A loop proline is the landmark of this site on NifT/FixU, a protein from Pseudomonadota. Side chains from the framework and the CDR2 and CDR3 binding loops of a 120-residue nanobody gather around its ring.

Target sequence: MKVMVRRTAKGPSIYVPKKDLEQPVVEMEHPALWGGWVRLKNGWVLDLPEMAADTRLPVTVEARRRGEE

Starting nanobody: ELQLVESGGGLVQAGGSLTVSCAASGRIDINYVIGWSRQAPGKERELVAGIFGGDLLFYADTVKGRFTISRDNAKNTLYLQMNSLKPEDTAMYYCAAVTSGAGGGLKFYWGQGTQVTVSG

Here is the predicted structure of the unmutated complex.
């Protein structure tokens, strides 16, 4: 699914344009956004692609929601 | 290569405060993501607080409002101030730095950890 990873005053967030849904990131697998899973406040878990550690935000990437194909 | 050494862990009573420090052997490049993770016995290691791109702060919901991450670039040192400590905060606390590796993947640098024990 296509998502935009954004920076906010409260930390990183995920915007899903197709659903007009924005959710803050509340947990991460690694001390990096990329190459692992992140958990959103609504309980979604997304697998984010591998990107450079210093990737500027915002950026649109293809992510996989866990529990979906 | 970059070495990270944690210190400042110890035993503290619930409700107390503690600061842990992470000394880096070299300059922490602005391309690094830096942060603190913790691992309690029988649990997965979890990111507690991080600094992304030099200035984007992340805190896990379980520590928001109680913990503060900061760094002193002149000393190459990362800090985690922990207030209002709870027994659930008991864990080994690891300092981490992450950058892009030569193969295009992520390169992780971890310290040995410092134990924080909160008695209730």
């Amino acid at each position: 699914m296509k998502v935009m990873v954004r920076r906010t005053a409260k930390g990183p967030s995920i915007y899903v344009p197709k659903k007009d849904l924005e959710q803050p990131v509340v947990e991460m697998e690694h001390p990096a956004l990329w190459g692992g899973w992140v958990r959103l406040k609504n309980g979604w878990v997304l697998d984010l692609p591998e990107m450079a550690a210093d990737t500027r935000l915002p950026v649109t990437v293809e992510a996989r929601r866990r529990g979906e194909e | 290569e970059l070495q990270l050494v944690e210190s400042g862990g110890g035993l503290v009573q619930a409700g107390g405060s503690l600061t842990v420090s992470c000394a880096a052997s070299g300059r922490i490049d602005i391309n690094y993501v830096i942060g603190w993770s913790r691992q309690a016995p029988g649990k997965e290691r979890e990111l507690v607080a991080g600094i992304f791109g030099g200035d984007l702060l992340f805190y896990a919901d379980t520590v928001k409002g109680r913990f503060t991450i900061s760094r002193d670039n002149a000393k190459n040192t990362l800090y985690l101030q922990m207030n209002s400590l709870k027994p659930e905060d008991t864990a080994m606390y690891y300092c981490a730095a992450v950058t892009s590796g030569a193969g295009g993947g992520l390169k992780f640098y971890w310290g040995q950890g410092t134990q924080v024990t909160v008695s209730g």

All structures and outcomes here are predicted by computation, and none has been checked by experiment. Numbering is sequential along each chain, without an antibody scheme. Each trial modifies the best design so far, the incumbent, and is compared with it.

## Trial 1: Gly105→Tyr, Leu106→Phe, Phe108→Ser

With these CDR3 substitutions, does the binder become less sticky toward the target?

Prediction: Yes, it is expected to be far less sticky, and the start remains the incumbent.

Binder Leu106 rests against target Trp34 and Ala53, Phe108 covers target His30 and Pro31, and Gly105 grazes target Glu50. The variant cannot be placed reliably on the target. Lost aromatic packing or added crowding could be responsible, but the substitutions cannot be judged separately.

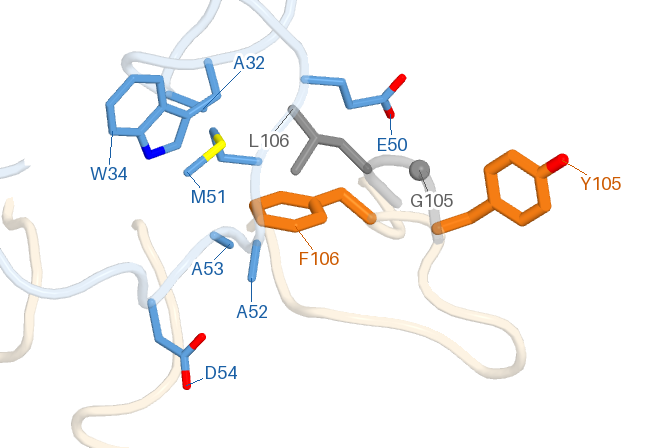
Leu106→Phe and Gly105→Tyr are overlaid on the earlier pose, with old side chains gray, new ones orange and target residues, including Trp34, Glu50 and Ala53, blue. Here and below, any dashes link polar atoms that lie close in one sampled model; the text counts only contacts that most of the models share.

## Trial 2: Ser100→Leu

How does predicted affinity change with Ser100→Leu?

Prediction: It falls steeply, so the serine stays.

Ser100, in CDR3, hydrogen-bonds to the backbone of target Ala53. With leucine, no dependable binding arrangement emerges. Its larger side chain has no hydroxyl, which probably makes it a poor partner for this polar stretch of backbone.

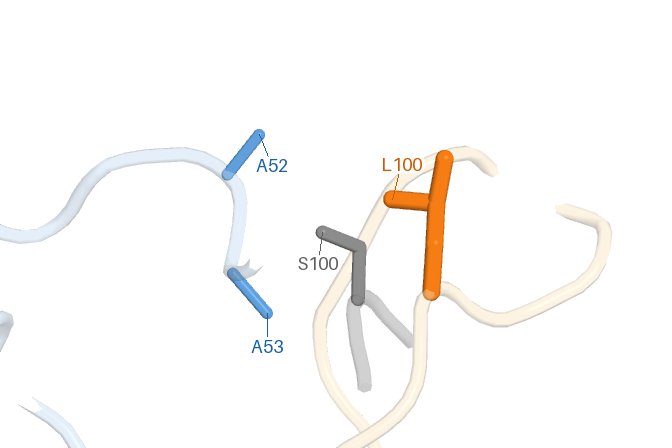
Ser100→Leu is overlaid on the earlier pose beside target Ala52 and Ala53.

## Trial 3: Val33→Ile, Leu56→Ile, Gly104→Tyr

Would these substitutions likely compromise the binder's hold?

Prediction: Yes, the modelled hold weakens greatly, and none is kept.

In CDR2, Leu56 fits against target Arg7, Gly11 and Pro12. Val33 of CDR1 skims target Pro31, Ala32 and Ala53, while Gly104 of CDR3 has no regular partner. The variant's placement is uncertain. Isoleucine branches closer to the backbone than leucine and may fit differently, but either of the other changes could also matter.

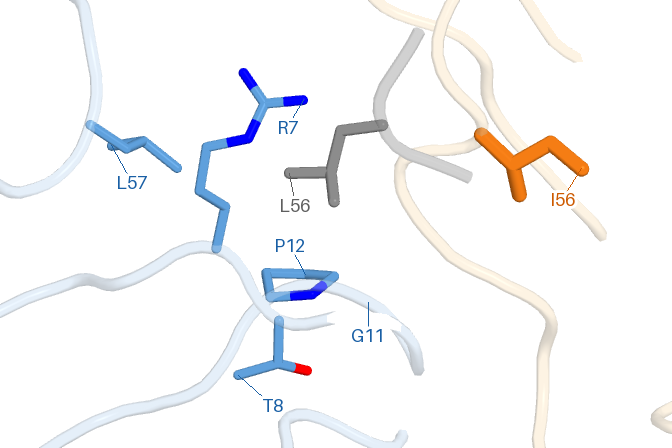
Leu56→Ile is superimposed on the earlier pose near target Arg7, Gly11 and Pro12.

## Trial 4: Thr99→Leu

Can I order Thr99→Leu without worrying about losing binding?

Prediction: No, binding is expected to drop sharply. The start is still the incumbent.

Thr99 of CDR3 only brushes target Ala53, yet the leucine variant yields no convincing complex. So light a contact does not explain the loss. Threonine may help shape the loop that presents neighbouring binder Ser100.

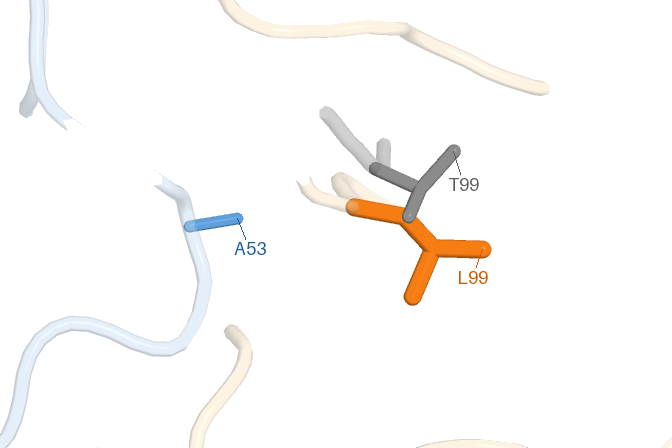
Thr99→Leu is shown with target Ala53.

## Trial 5: Asn31→Ser, Val33→Ala, Gly53→Tyr

Is this variant an improvement over the incumbent?

Prediction: Yes, computed binding improves, and all three substitutions carry forward.

In CDR2, Gly53 has no lasting contact, whereas Tyr53 lies against target Leu33, Asp54, Thr55 and Leu57 and hydrogen-bonds to the Thr55 backbone. In CDR1, Ala33 settles on target Ala32, replacing valine's glancing contacts. Ser31 gives up asparagine's packing on target Asp54 and only skims that residue and target Ala53.

Elsewhere, framework Leu47 gains a backbone-to-backbone hydrogen bond with target Met28 and contact with target His30. Binder Val98 reaches target Ala32, while binder Phe108 leaves target Pro31. Tyrosine, offering both a broad ring and a hydroxyl, is a plausible contributor, but no variant isolates it.

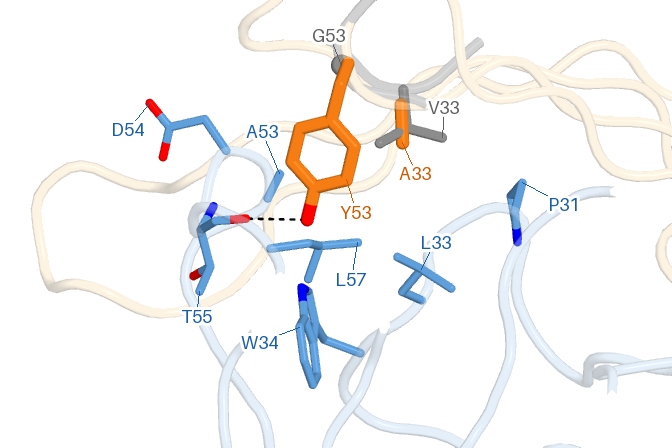
Gly53→Tyr and Val33→Ala appear among target residues including Pro31, Leu33, Asp54, Thr55 and Leu57.

## Trial 6: Phe58→Gly

Is Phe58→Gly something I'd regret ordering?

Prediction: Probably, since predicted binding gets far worse. Phe58 stays.

This CDR2 ring spans target Pro12, Val25, Val26, Glu27 and Met28. Glycine removes the whole side chain, and the binder finds no clear seat on the target. The likely cost is leaving a largely nonpolar strand surface uncovered.

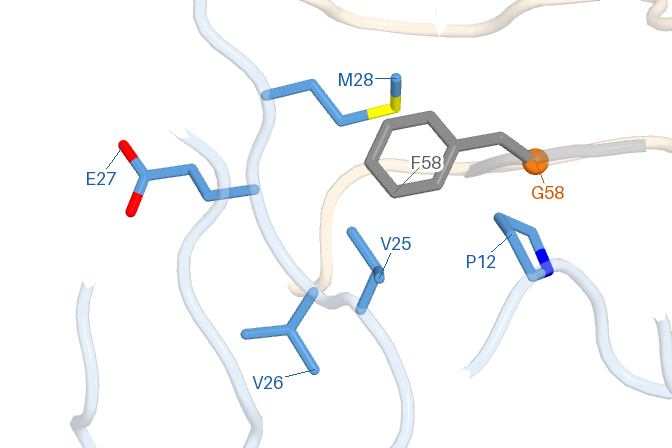
Phe58→Gly is overlaid on the earlier pose against target Pro12 and Val25 through Met28.

## Trial 7: Phe58→Arg

With Phe58→Arg, does the binder become less sticky?

Prediction: Yes, much less sticky in the model, so the incumbent stands.

Arginine offers length and, in principle, a charge to pair with target Glu27, but it too gives no reliable complex. Together with the glycine result, this suggests that size alone is insufficient and that the patch suits a flat, hydrophobic side chain.

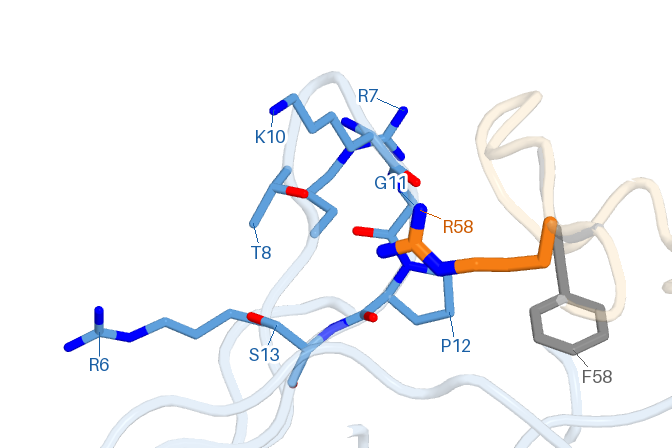
Phe58→Arg is laid onto the earlier pose near target residues including Arg7, Lys10 and Pro12.

## Trial 8: Ile34→Leu

What happens to predicted affinity with Ile34→Leu?

Prediction: It rises, and the variant becomes the incumbent.

Before and after, this CDR1 residue makes only marginal contact with target Pro31, so the contacts do not explain the gain. Moving the side chain's branch point may improve packing within the nanobody itself.

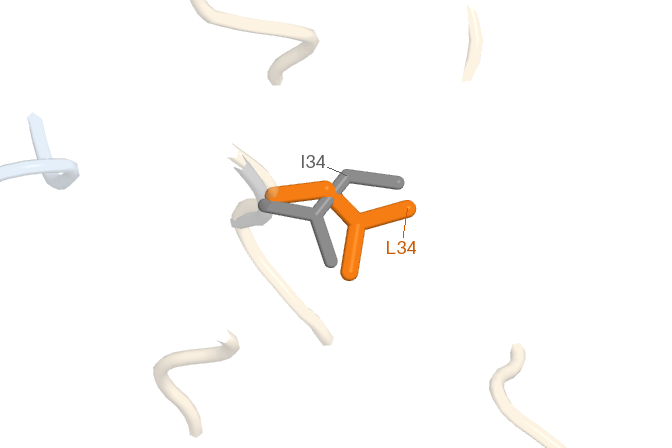
Ile34→Leu is shown with no target residue close enough to draw.

## Trial 9: Ser31→Asn

Would Ser31→Asn be likely to loosen the binder's hold?

Prediction: Unlikely; the computed hold is about the same. The incumbent keeps Ser31.

This restores the starting CDR1 residue, which now just grazes target Ala53 and Asp54, as serine does. Either small polar side chain seems acceptable here, hinting that the gain in trial 5 comes from its other substitutions.

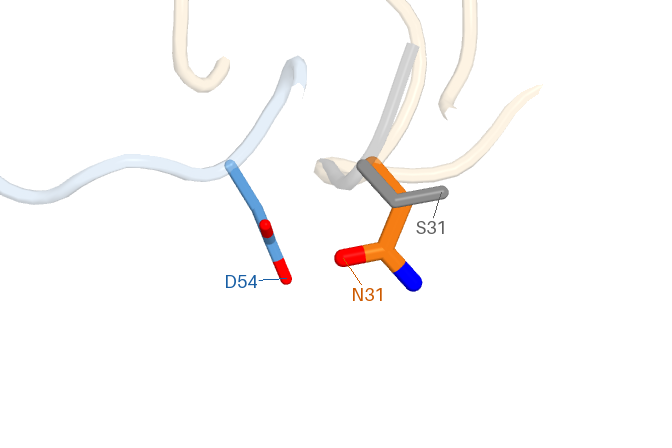
Ser31→Asn is shown beside target Asp54.

## Trial 10: Leu56→Val, Ser100→Gly, Leu106→Tyr

Can I order this combination without risking binding?

Prediction: No, a large drop is expected, and the variant is set aside.

Valine shortens the binder side chain facing target Arg7, Gly11 and Pro12, and glycine removes the hydroxyl bonded to target Ala53. Tyrosine replaces binder Leu106, which here meets target Trp34, Glu50 and Ala53 and bonds to Glu50 through its backbone. No trustworthy arrangement results, and any of the three changes could be to blame.

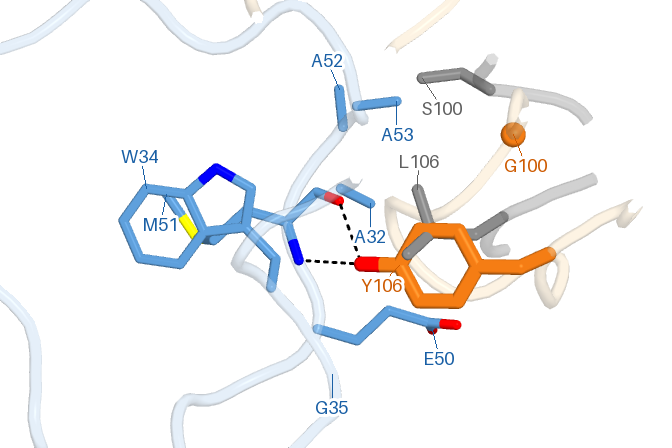
Leu106→Tyr and Ser100→Gly appear with target residues including Trp34, Glu50 and Ala53.

## Trial 11: Asp55→Tyr, Leu56→Phe, Thr99→Asp

Does this variant improve on the incumbent?

Prediction: No, it is a long step backward in predicted binding and is not kept.

Asp55 of CDR2 forms a salt bridge with target Arg7, which neutral tyrosine cannot reproduce. Phenylalanine adds bulk where binder Leu56 meets target Gly11 and Pro12, and Asp99 puts a charge where threonine brushes target Ala53. Each could contribute, but the variant's position is too uncertain to reveal new contacts.

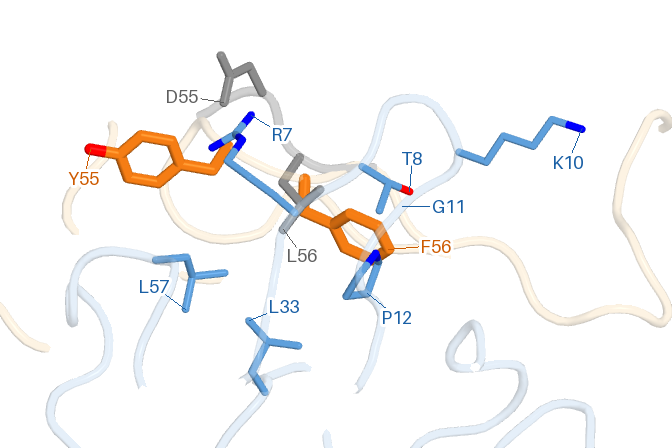
Leu56→Phe and Asp55→Tyr are overlaid on the earlier pose near target Arg7, Gly11 and Pro12.

## Trial 12: Ala33→Trp

Would I regret ordering Ala33→Trp?

Prediction: Probably; modelled binding gets worse, so Ala33 stays.

The binder's alanine contacts only target Ala32. Tryptophan keeps that contact, reaches target Trp34 and Ala53, and hydrogen-bonds to the latter's backbone. Binder Phe108 also gains target Ala32. These additions do not account for the decline; fitting so large a ring may cost more in strain than the contacts repay.

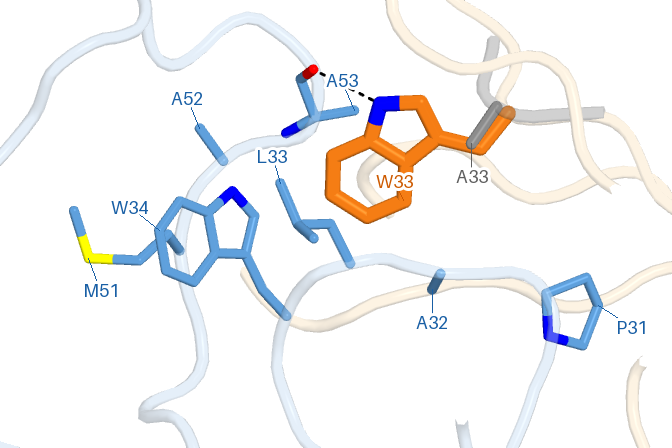
Ala33→Trp is shown among target residues including Ala32, Trp34 and Ala53.

## Trial 13: Asp55→Ala

Does Asp55→Ala make the binder less sticky?

Prediction: Yes, it is computed to be far less sticky, and Asp55 is retained.

Alanine removes the carboxylate that pairs with target Arg7, and no well-defined complex remains. Unlike trial 11, this change stands alone and adds no bulk, so it points to the value of the negative charge.

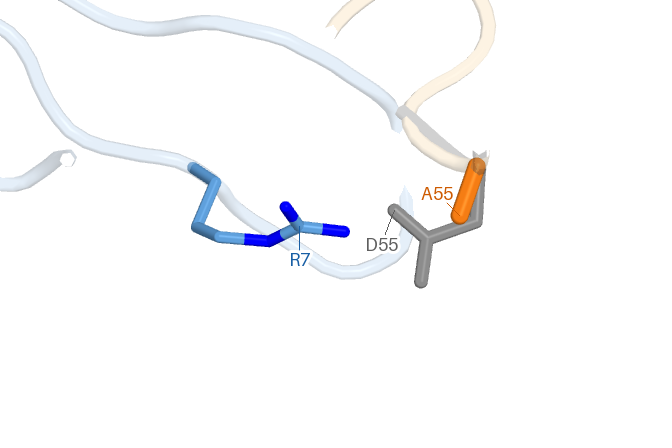
Asp55→Ala is superimposed on the earlier pose beside target Arg7.

## Trial 14: Ile30→Ser

How does Ile30→Ser affect predicted affinity?

Prediction: It goes up, and Ser30 joins the incumbent.

Ile30 of CDR1 has no consistent target contact, and serine only brushes target Asp54. The larger shift is in CDR2, where the backbones of binder Tyr53 and Gly54 gain hydrogen bonds to target Arg7. Tyr53 now leans on target Arg56, giving up target Leu57 and Thr55, including the hydrogen bond there. The benefit may therefore be indirect, through a repositioned neighbouring loop.

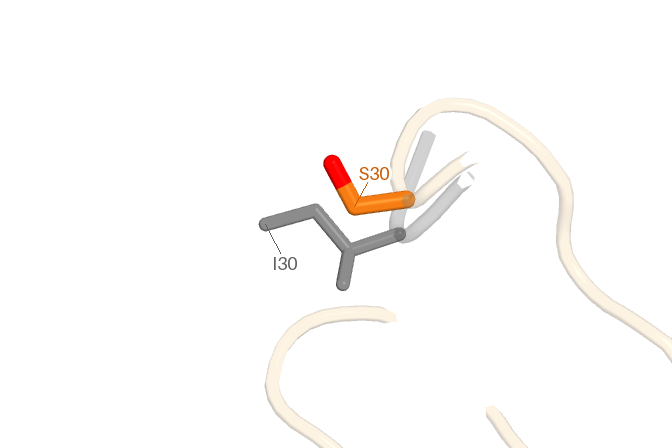
Ile30→Ser is shown with no target residue near enough to include.

## Trial 15: Asp55→Trp

Is Asp55→Trp likely to compromise the hold on the target?

Prediction: Yes, the predicted hold is far weaker, and the incumbent stands.

In this incumbent, binder Asp55 only lightly touches target Arg7, so a broken salt bridge cannot be the whole explanation. Tryptophan packs against Arg7, but binder Gly54 loses its hydrogen bond to that residue. Binder Tyr53 and Phe108 also lose target Arg56 and Pro31, respectively. As alanine fares badly too, a compact acidic side chain may help organize CDR2 around the arginine.

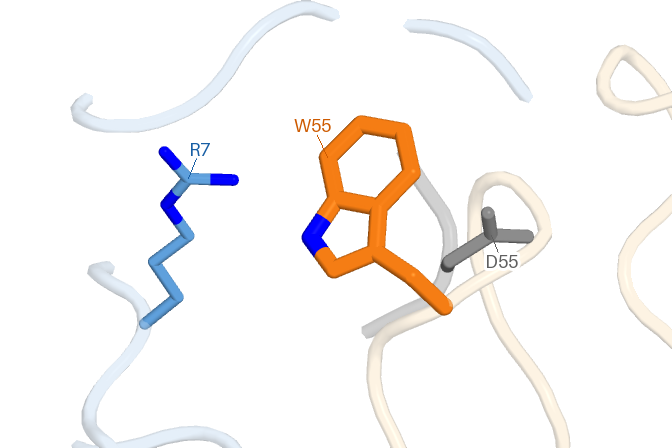
Asp55→Trp is shown with target Arg7.

## Trial 16: Ser100→Leu

Can I order Ser100→Leu on the current incumbent without fear of losing binding?

Prediction: No, expected binding again drops steeply, and serine stays.

Binder Ser100 still bonds to the backbone of target Ala53, and leucine again leaves the complex unresolved. The same result in two backgrounds suggests that gains elsewhere do not replace this small polar contact.

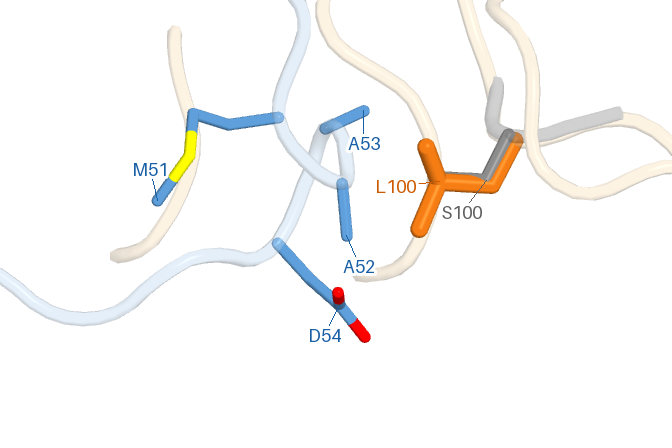
Ser100→Leu is overlaid on the earlier pose beside target Met51 through Asp54.

## Trial 17: Ser30→Lys, Leu56→Met, Phe108→Thr

Is this combination an improvement over the incumbent?

Prediction: No, it is a step backward in computed binding and is not adopted.

Binder Met56 keeps leucine's partners and adds target Leu57. However, Lys30 loses serine's light touch on target Asp54, and Thr108 merely grazes target Pro31 where phenylalanine covers both His30 and Pro31. Binder Tyr53 also loses its backbone bond to target Arg7. Removing the aromatic ring is a plausible cause, though it is not isolated.

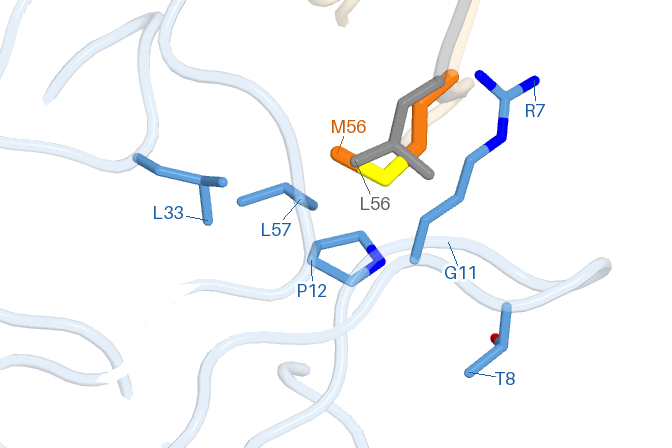
Leu56→Met appears with target residues including Arg7, Gly11, Pro12 and Leu57.

## The best design and what the target wants

The overall best is the trial 14 variant, predicted to bind far better than the start, with moderate confidence in its modelled interface. It carries Ile30→Ser, Asn31→Ser, Val33→Ala, Ile34→Leu and Gly53→Tyr.

Final nanobody: ELQLVESGGGLVQAGGSLTVSCAASGRIDSSYALGWSRQAPGKERELVAGIFYGDLLFYADTVKGRFTISRDNAKNTLYLQMNSLKPEDTAMYYCAAVTSGAGGGLKFYWGQGTQVTVSG

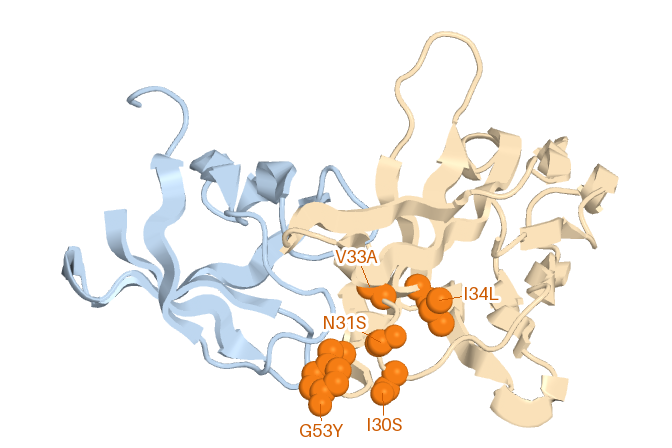
The final complex shows the target in pale blue and the binder in pale orange, with side chains that differ from the start as orange spheres.

The predictions favor a hydrophobic cradle around target Pro31, formed by binder Leu47, Phe52, Ala96, Val98, Phe108 and Trp110. Beside it, single substitutions support a nonpolar ring at binder position 58 over the target strands, aspartate at 55 near target Arg7, and a small hydrogen-bonding serine at 100 facing the target Ala53 backbone. Binder Tyr53, Leu56, Leu106 and Phe108 also appear worth keeping, although that evidence comes from combined changes.

In CDR1, the predictions favor serine at 30, a small side chain at 33 and leucine at 34, with serine or asparagine tolerated at 31. They argue against stripping the ring from binder position 58, removing the charge at 55, placing leucine at 99 or 100, or installing tryptophan at 33 or 55, even where it adds contacts.